# A helical minibinder against Blastocystis transcriptional coactivator p15

The binder covered a surface of strands and connecting loops on transcriptional coactivator p15 from Blastocystis, where acidic and basic side chains lay among aromatic ones. All structures and changes in binding described here were computed, and none was checked by measurement.

Target sequence: MQQRICSICCRISRSPVWKRSFAWISEPRYDDEYGWMISISSRKAVTVNEFRGEPSVNIREYVKLDDGRTAPTKKGIFLTEENYNALMKCEEQIKTMIEKTKKGETS

Starting binder sequence: MSARIRRFLERTVRRLERRLAASEGSPDPAADQQVDNQAKFIRSYLAGNISRSEFRRRARNRIRRARAGMGDQPEIQLLIRVNQAILRELA

Structure prediction before any mutation:
Amino acid sequence: MQQRICSICCRISRSPVWKRSFAWISEPRYDDEYGWMISISSRKAVTVNEFRGEPSVNIREYVKLDDGRTAPTKKGIFLTEENYNALMKCEEQIKTMIEKTKKGETS
Amino acid sequence: MSARIRRFLERTVRRLERRLAASEGSPDPAADQQVDNQAKFIRSYLAGNISRSEFRRRARNRIRRARAGMGDQPEIQLLIRVNQAILRELA
Repeated sequence: MQQRICSICCRISRSPVWKRSFAWISEPRYDDEYGWMISISSRKAVTVNEFRGEPSVNIREYVKLDDGRTAPTKKGIFLTEENYNALMKCEEQIKTMIEKTKKGETS
Repeated sequence: MSARIRRFLERTVRRLERRLAASEGSPDPAADQQVDNQAKFIRSYLAGNISRSEFRRRARNRIRRARAGMGDQPEIQLLIRVNQAILRELA
């Protein structure tokens, strides 16, 4: 018997559940208007495009048009490359904060 | 491309670029980025990098996207008007 993955021994052989965890992450693609784009959910995407001679990173909600194309909404944030790099430097701290939140810890 | 259309497009780019230069105090760099992209789009056509039919097609699509997404912002309303003018002049 292959061991199960999870709380008690249900960590094993649950592949169908795993396959659905990241259904919304797309391959990077180039959009003629918004630059490089990767979808991270059904309504959210990250784009990388130039602004005033510098790369920028947008993390934003998008709406879907009838032809399958998308358009950005006002719900999102524009990041400079410096802002993006700073965010990435915080990745491990953010993971720790997520785990603390799951446990109800405040310190 | 006719000299009239070229002059129209060149004036349009300069208007967009002046708006970008004067955008001090703008609270939304994402909207300003779209204005910048529009100017680059027109410059690409002026440079011969986009066919007339592709330029018109992308102008129509830009109007649809602008209305669906950020359409209530002044910068985006300007882009709608600019692309509508492109379609009229290059009909």

The 91-residue binder met the target mainly through its second and third helices. Each mutant was made from the working design, the best one up to that point, and compared with it. Every edited residue belonged to the binder.

## Tyrosine in place of Arg64

In silico, tyrosine in place of Arg64 lowered affinity relative to the working design. This third-helix residue traded a salt bridge with target Asp67 for packing against target Leu65, and its neighbour Arg65 lost a salt bridge with target Asp32. The ring apparently did not make up for those losses.

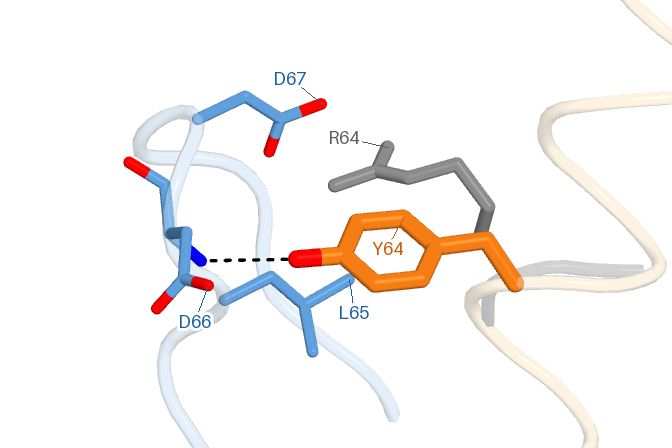
Tyrosine in place of Arg64 near target Leu65, Asp66 and Asp67, with the old side chain gray, the new one orange and target residues blue. Here and below, any dashes link polar atoms that lie close in one sampled model; only those that persist from model to model count as bonds in the text.

## Edits at Asp32, Arg58, Arg65 and Asp72

Glutamate in place of Asp32, Arg58 and Asp72, with tyrosine in place of Arg65, made predicted binding far weaker. The mutant could not be placed reliably on the target. In the third helix, Arg58 had paired with target Asp32, and Arg65 with target Asp31, Asp32 and Glu33. Removing positive charge opposite this acidic patch was a plausible cause, though no edit was isolated.

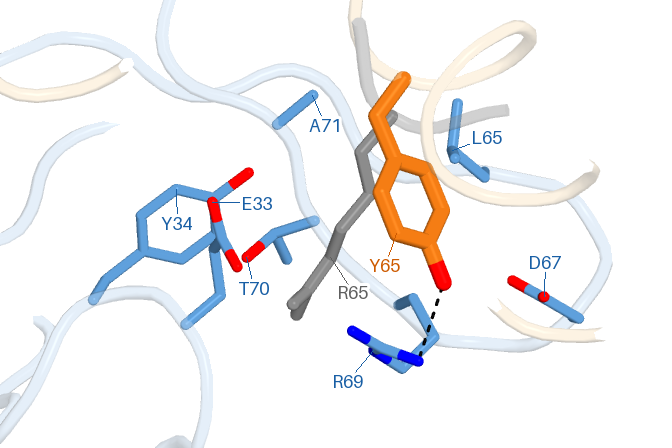
Tyrosine in place of Arg65, with target Glu33, Tyr34, Arg69, Thr70 and Ala71.

## Tyrosine in place of Asp36

With tyrosine in place of Asp36, the modelled interface bound better. The second-helix aspartate had only rested against target Phe51. Tyrosine packed against target Glu50, Phe51 and Arg52, and hydrogen-bonded to Glu50 and the backbone of Arg52 and Gly53. A ring with a polar tip seemed well suited to this turn, and it also removed a negative charge near Glu50. The edit was carried forward.

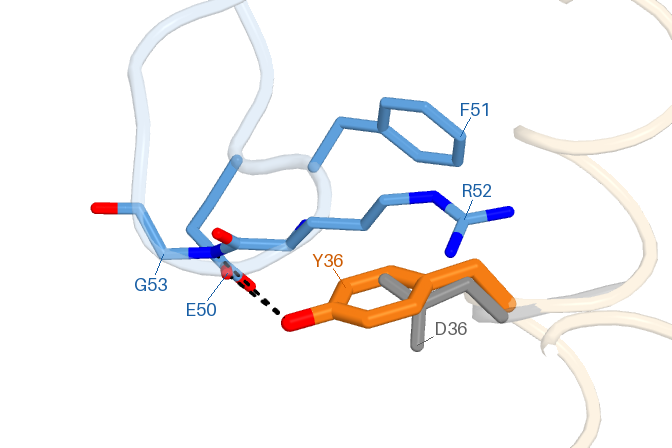
Tyrosine in place of Asp36, with target Glu50, Phe51, Arg52 and Gly53.

## Edits at Ala30, Tyr36, Arg62 and Arg65

With methionine in place of Ala30, glutamate in place of Tyr36, isoleucine in place of Arg62 and valine in place of Arg65, computed affinity fell far below the working design's. Met30 gained packing against target Tyr34, Arg60 and Pro72, but Glu36 kept only part of the tyrosine's contacts. Ile62 and Val65 could not replace the arginines' salt bridges to the acidic patch. These losses probably outweighed the gain.

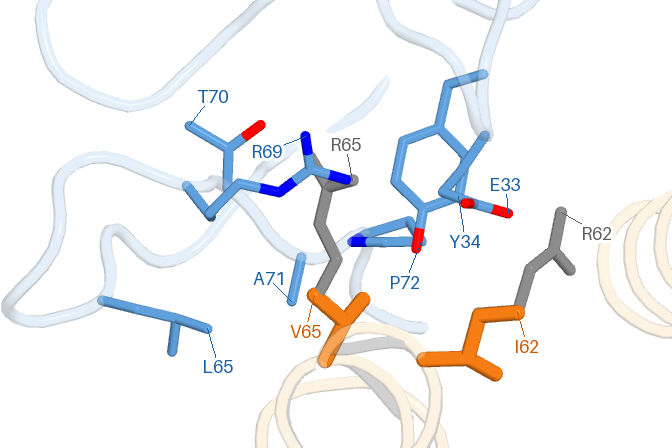
Valine in place of Arg65 and isoleucine in place of Arg62, with target Glu33, Tyr34, Arg69 and Ala71.

## Arginine in place of Asn37

Arginine in place of Asn37 made predicted binding weaker. Like the asparagine, it hydrogen-bonded from the second helix to the backbone of target Glu33, and here it found no salt bridge. Binder Gln33 switched hydrogen-bond partners and binder Asp32 left target Phe51, suggesting that the longer side chain disturbed its neighbours without adding a contact.

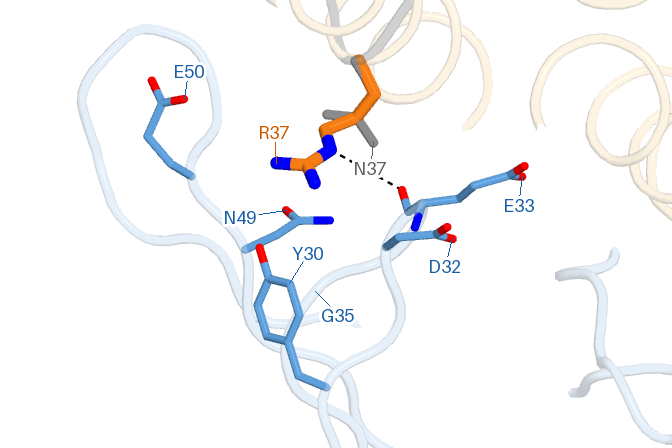
Arginine in place of Asn37, with target Glu33, Asn49 and Glu50.

## Arginine in place of Gln33

With arginine in place of Gln33, the modelled interface bound far worse. The second-helix glutamine had packed against target Phe51 and Phe78 and hydrogen-bonded to Ser56 and the Glu50 backbone. Arginine kept most of this and reached target Thr47 and the Tyr34 backbone, but lost the Glu50 bond, while binder Arg62 lost its salt bridge. The contacts alone hardly explained so large a drop; burying an unpaired charge may have been costly.

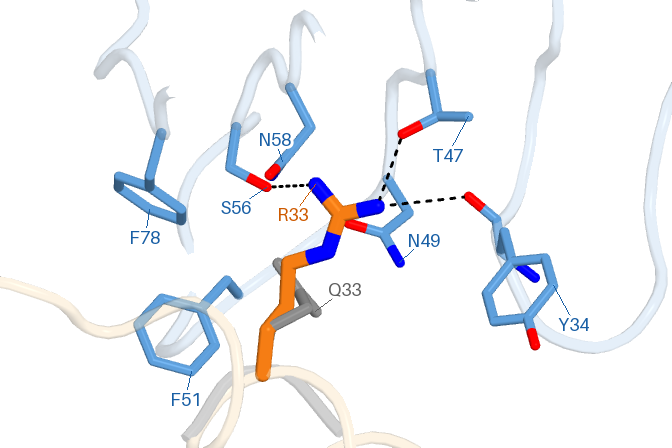
Arginine in place of Gln33, with target Tyr34, Thr47, Phe51, Ser56, Asn58 and Phe78.

## Histidine in place of Glu24

In silico, histidine in place of Glu24 left affinity on par with the working design. The glutamate, in the loop after the first helix, had leaned on target Arg52, whereas histidine made no lasting contact. That interaction apparently mattered little.

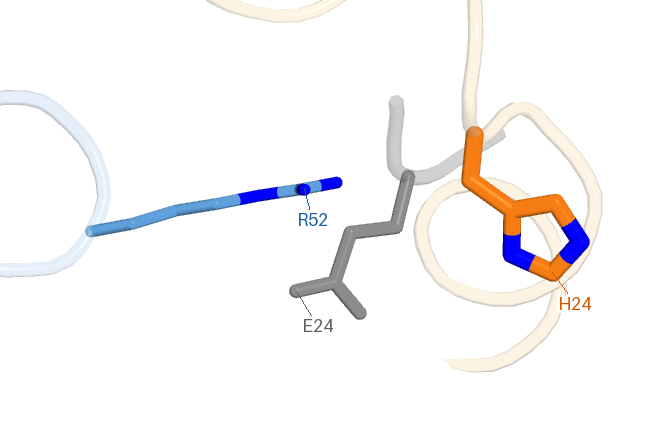
Histidine in place of Glu24, with target Arg52.

## Aspartate in place of Glu24

Aspartate in place of Glu24 made no clear difference to predicted binding. It formed a salt bridge with target Arg52, but an ion pair on a loop may gain little over contact with water. Glu24 stayed.

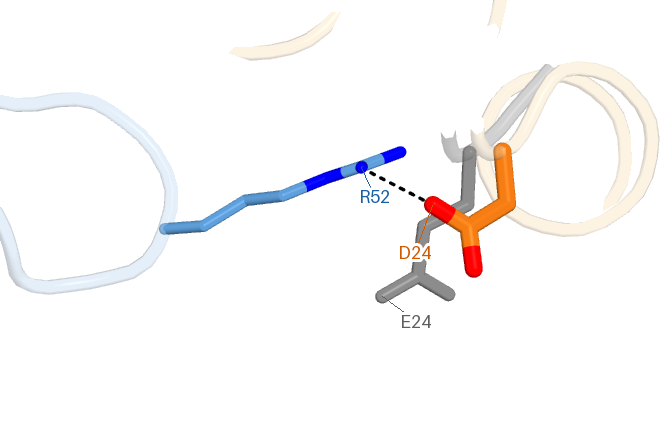
Aspartate in place of Glu24, with target Arg52.

## Edits at Tyr36, Lys40, Arg62 and Arg64

With histidine in place of Tyr36 and Arg62, glutamine in place of Lys40 and glycine in place of Arg64, the modelled interface bound worse. His36 held target Glu50 and Phe51 but no longer reached Arg52 or Gly53. The salt bridges from binder positions 40, 62 and 64 to target Glu50, Glu33 and Asp67 disappeared, although His62 hydrogen-bonded to Glu33. Any of these losses could have contributed.

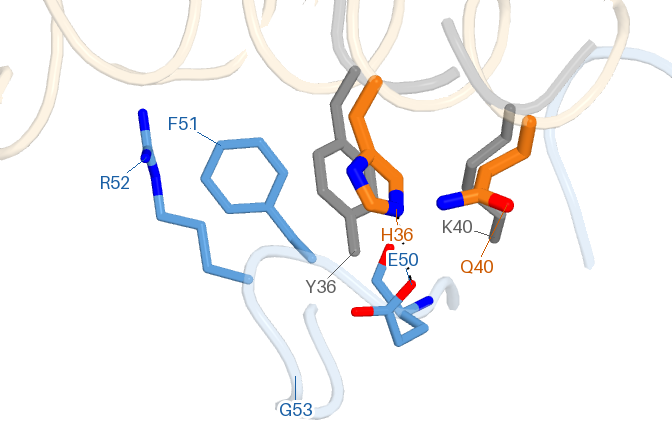
Histidine in place of Tyr36 and glutamine in place of Lys40, with target Glu50, Phe51, Arg52 and Gly53.

## Leucine in place of Gly69

With leucine in place of Gly69, computed affinity declined sharply. The glycine, ending the third helix, had only grazed target Ala71, Pro72 and Thr73. Leucine packed against them, but binder Met70 lost target Thr73, Pro29 lost target Phe51, and Arg65 lost its salt bridge to target Asp32. The added bulk probably shifted the binder.

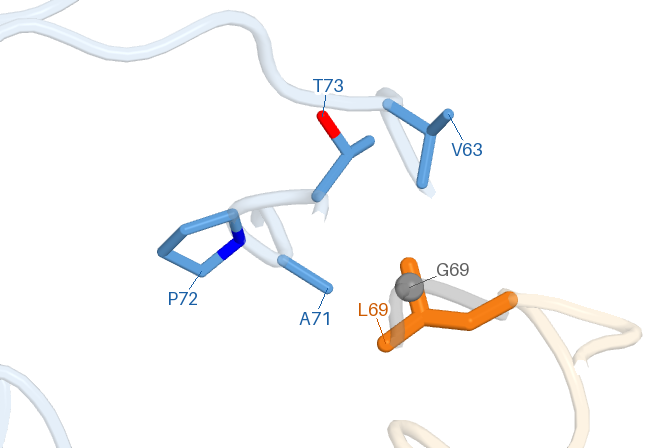
Leucine in place of Gly69, with target Val63, Ala71, Pro72 and Thr73.

## Arginine in place of Leu20

Arginine in place of Leu20 made predicted binding weaker. This first-helix position kept its backbone hydrogen bond to target Arg52 but now set a positive charge beside it. Repulsion may explain why binder Pro29 and Asp32 also slipped off target Phe51.

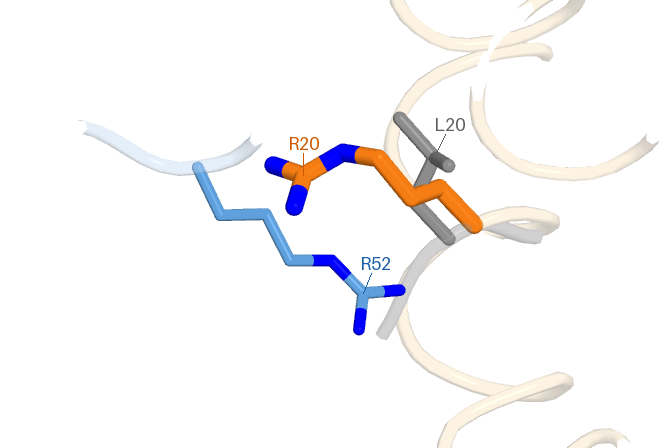
Arginine in place of Leu20, with target Arg52.

## Arginine in place of Gly69

With arginine in place of Gly69, the modelled interface bound worse. It packed against target Pro72 and hydrogen-bonded to its backbone, yet binder Pro29 and Met70 lost the same contacts as with leucine. The position seemed to lack room for a large side chain, charged or not.

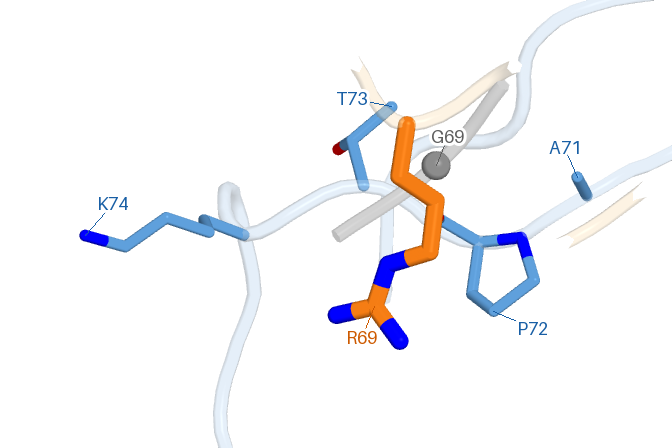
Arginine in place of Gly69, with target Ala71, Pro72, Thr73 and Lys74.

## Phenylalanine in place of Ala30

In silico, phenylalanine in place of Ala30 improved affinity over the working design. The alanine, early in the second helix, had scarcely reached the target. The ring packed against target Asn58, Arg60 and Pro72, apparently filling unused space without adding charge. The edit was carried forward.

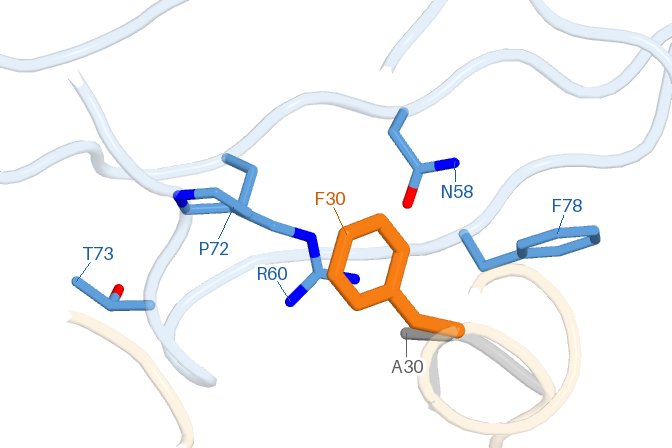
Phenylalanine in place of Ala30, with target Asn58, Arg60, Pro72 and Phe78.

## Edits at Glu24, Phe30, Arg58 and Asn61

Aspartate in place of Glu24, tyrosine in place of Phe30, proline in place of Arg58 and glutamine in place of Asn61 made predicted binding weaker. Tyr30 packed as phenylalanine had, Gln61 gained a hydrogen bond to target Asp67, and Asp24 lost touch with target Arg52. Pro58 gave up the salt bridge to target Asp32 and may have strained the third helix, making it a likely but unproven cause.

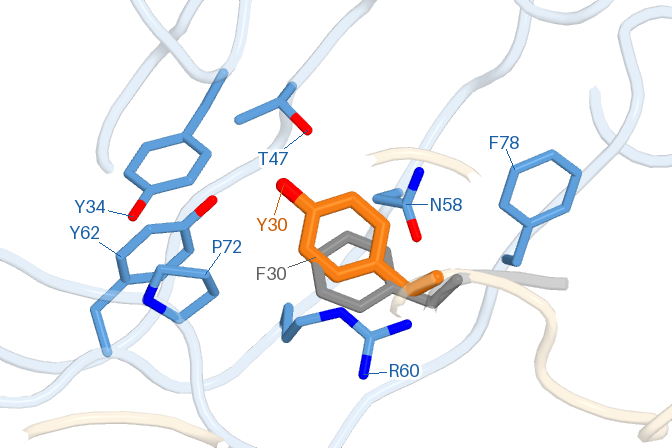
Tyrosine in place of Phe30, with target Tyr34, Asn58, Arg60 and Pro72.

## Edits at Asn37, Arg43, Arg64 and Glu75

With arginine in place of Asn37, glutamate in place of Arg43, isoleucine in place of Arg64 and glutamine in place of Glu75, the modelled interface bound better. Arg37 now packed against target Asn49 and formed a salt bridge and a backbone hydrogen bond with Glu50. Ile64 packed against target Arg69, giving up the Asp67 salt bridge but removing a repulsion with Arg69. Positions 43 and 75 made no lasting target contact. Arg37 alone had been unfavourable in an earlier design, so credit belonged to the set, and all four edits were carried forward.

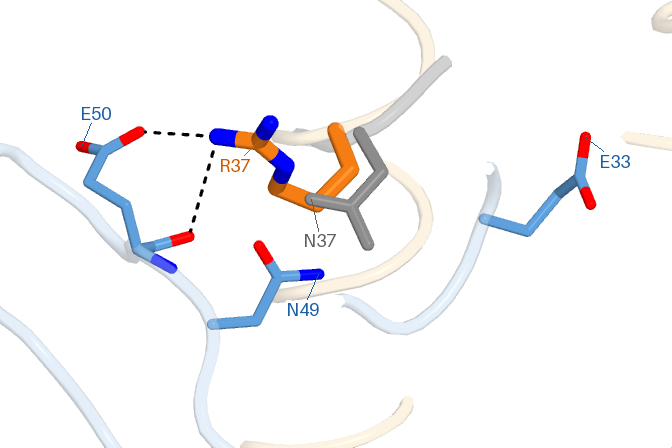
Arginine in place of Asn37, with target Glu33, Asn49 and Glu50.

## Tyrosine in place of Ile64

With tyrosine in place of Ile64, computed affinity declined relative to the working design. The ring packed against target Leu65 and Asp67 rather than Arg69, and hydrogen-bonded to the Asp66 backbone. Binder Arg37 lost its Glu50 salt bridge and Arg65 lost target Ala71. As before, tyrosine here seemed to unsettle other contacts.

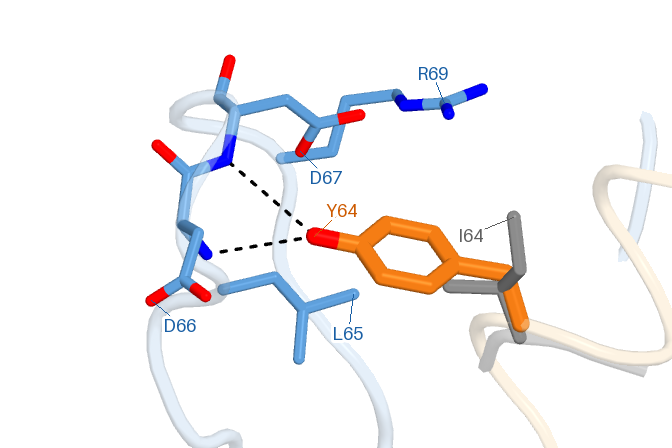
Tyrosine in place of Ile64, with target Leu65, Asp66, Asp67 and Arg69.

## The final design and what the target wanted

The best design carried Phe30, Tyr36, Arg37, Glu43, Ile64 and Gln75. It was predicted to bind far better than the starting binder, with a confidently modelled interface.

Final binder sequence: MSARIRRFLERTVRRLERRLAASEGSPDPFADQQVYRQAKFIESYLAGNISRSEFRRRARNRIIRARAGMGDQPQIQLLIRVNQAILRELA

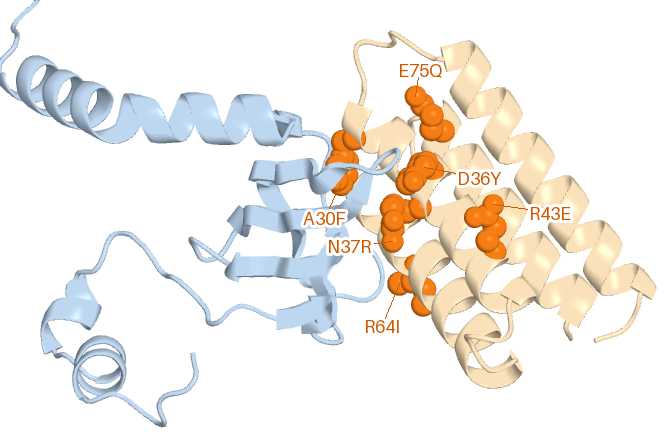
The final complex, with the target pale blue, the binder pale orange and side chains that differ from the start as orange spheres.

On the binder's second helix, the predictions favoured phenylalanine at 30 against target Arg60 and Pro72, neutral glutamine at 33 beside target Phe51 and Phe78, and tyrosine at 36 along the Glu50 to Gly53 turn. On the third helix, they favoured keeping arginines at 58, 62 and 65 opposite the target's acidic patch, although these were only changed in groups. Arg37 and Ile64 were supported only within their combination, and position 24 tolerated both single edits.

The predictions went against bulk at binder position 69, tyrosine at 64, and arginine at 20 or 33. Added contacts were favoured mainly where they left the surrounding interface largely intact.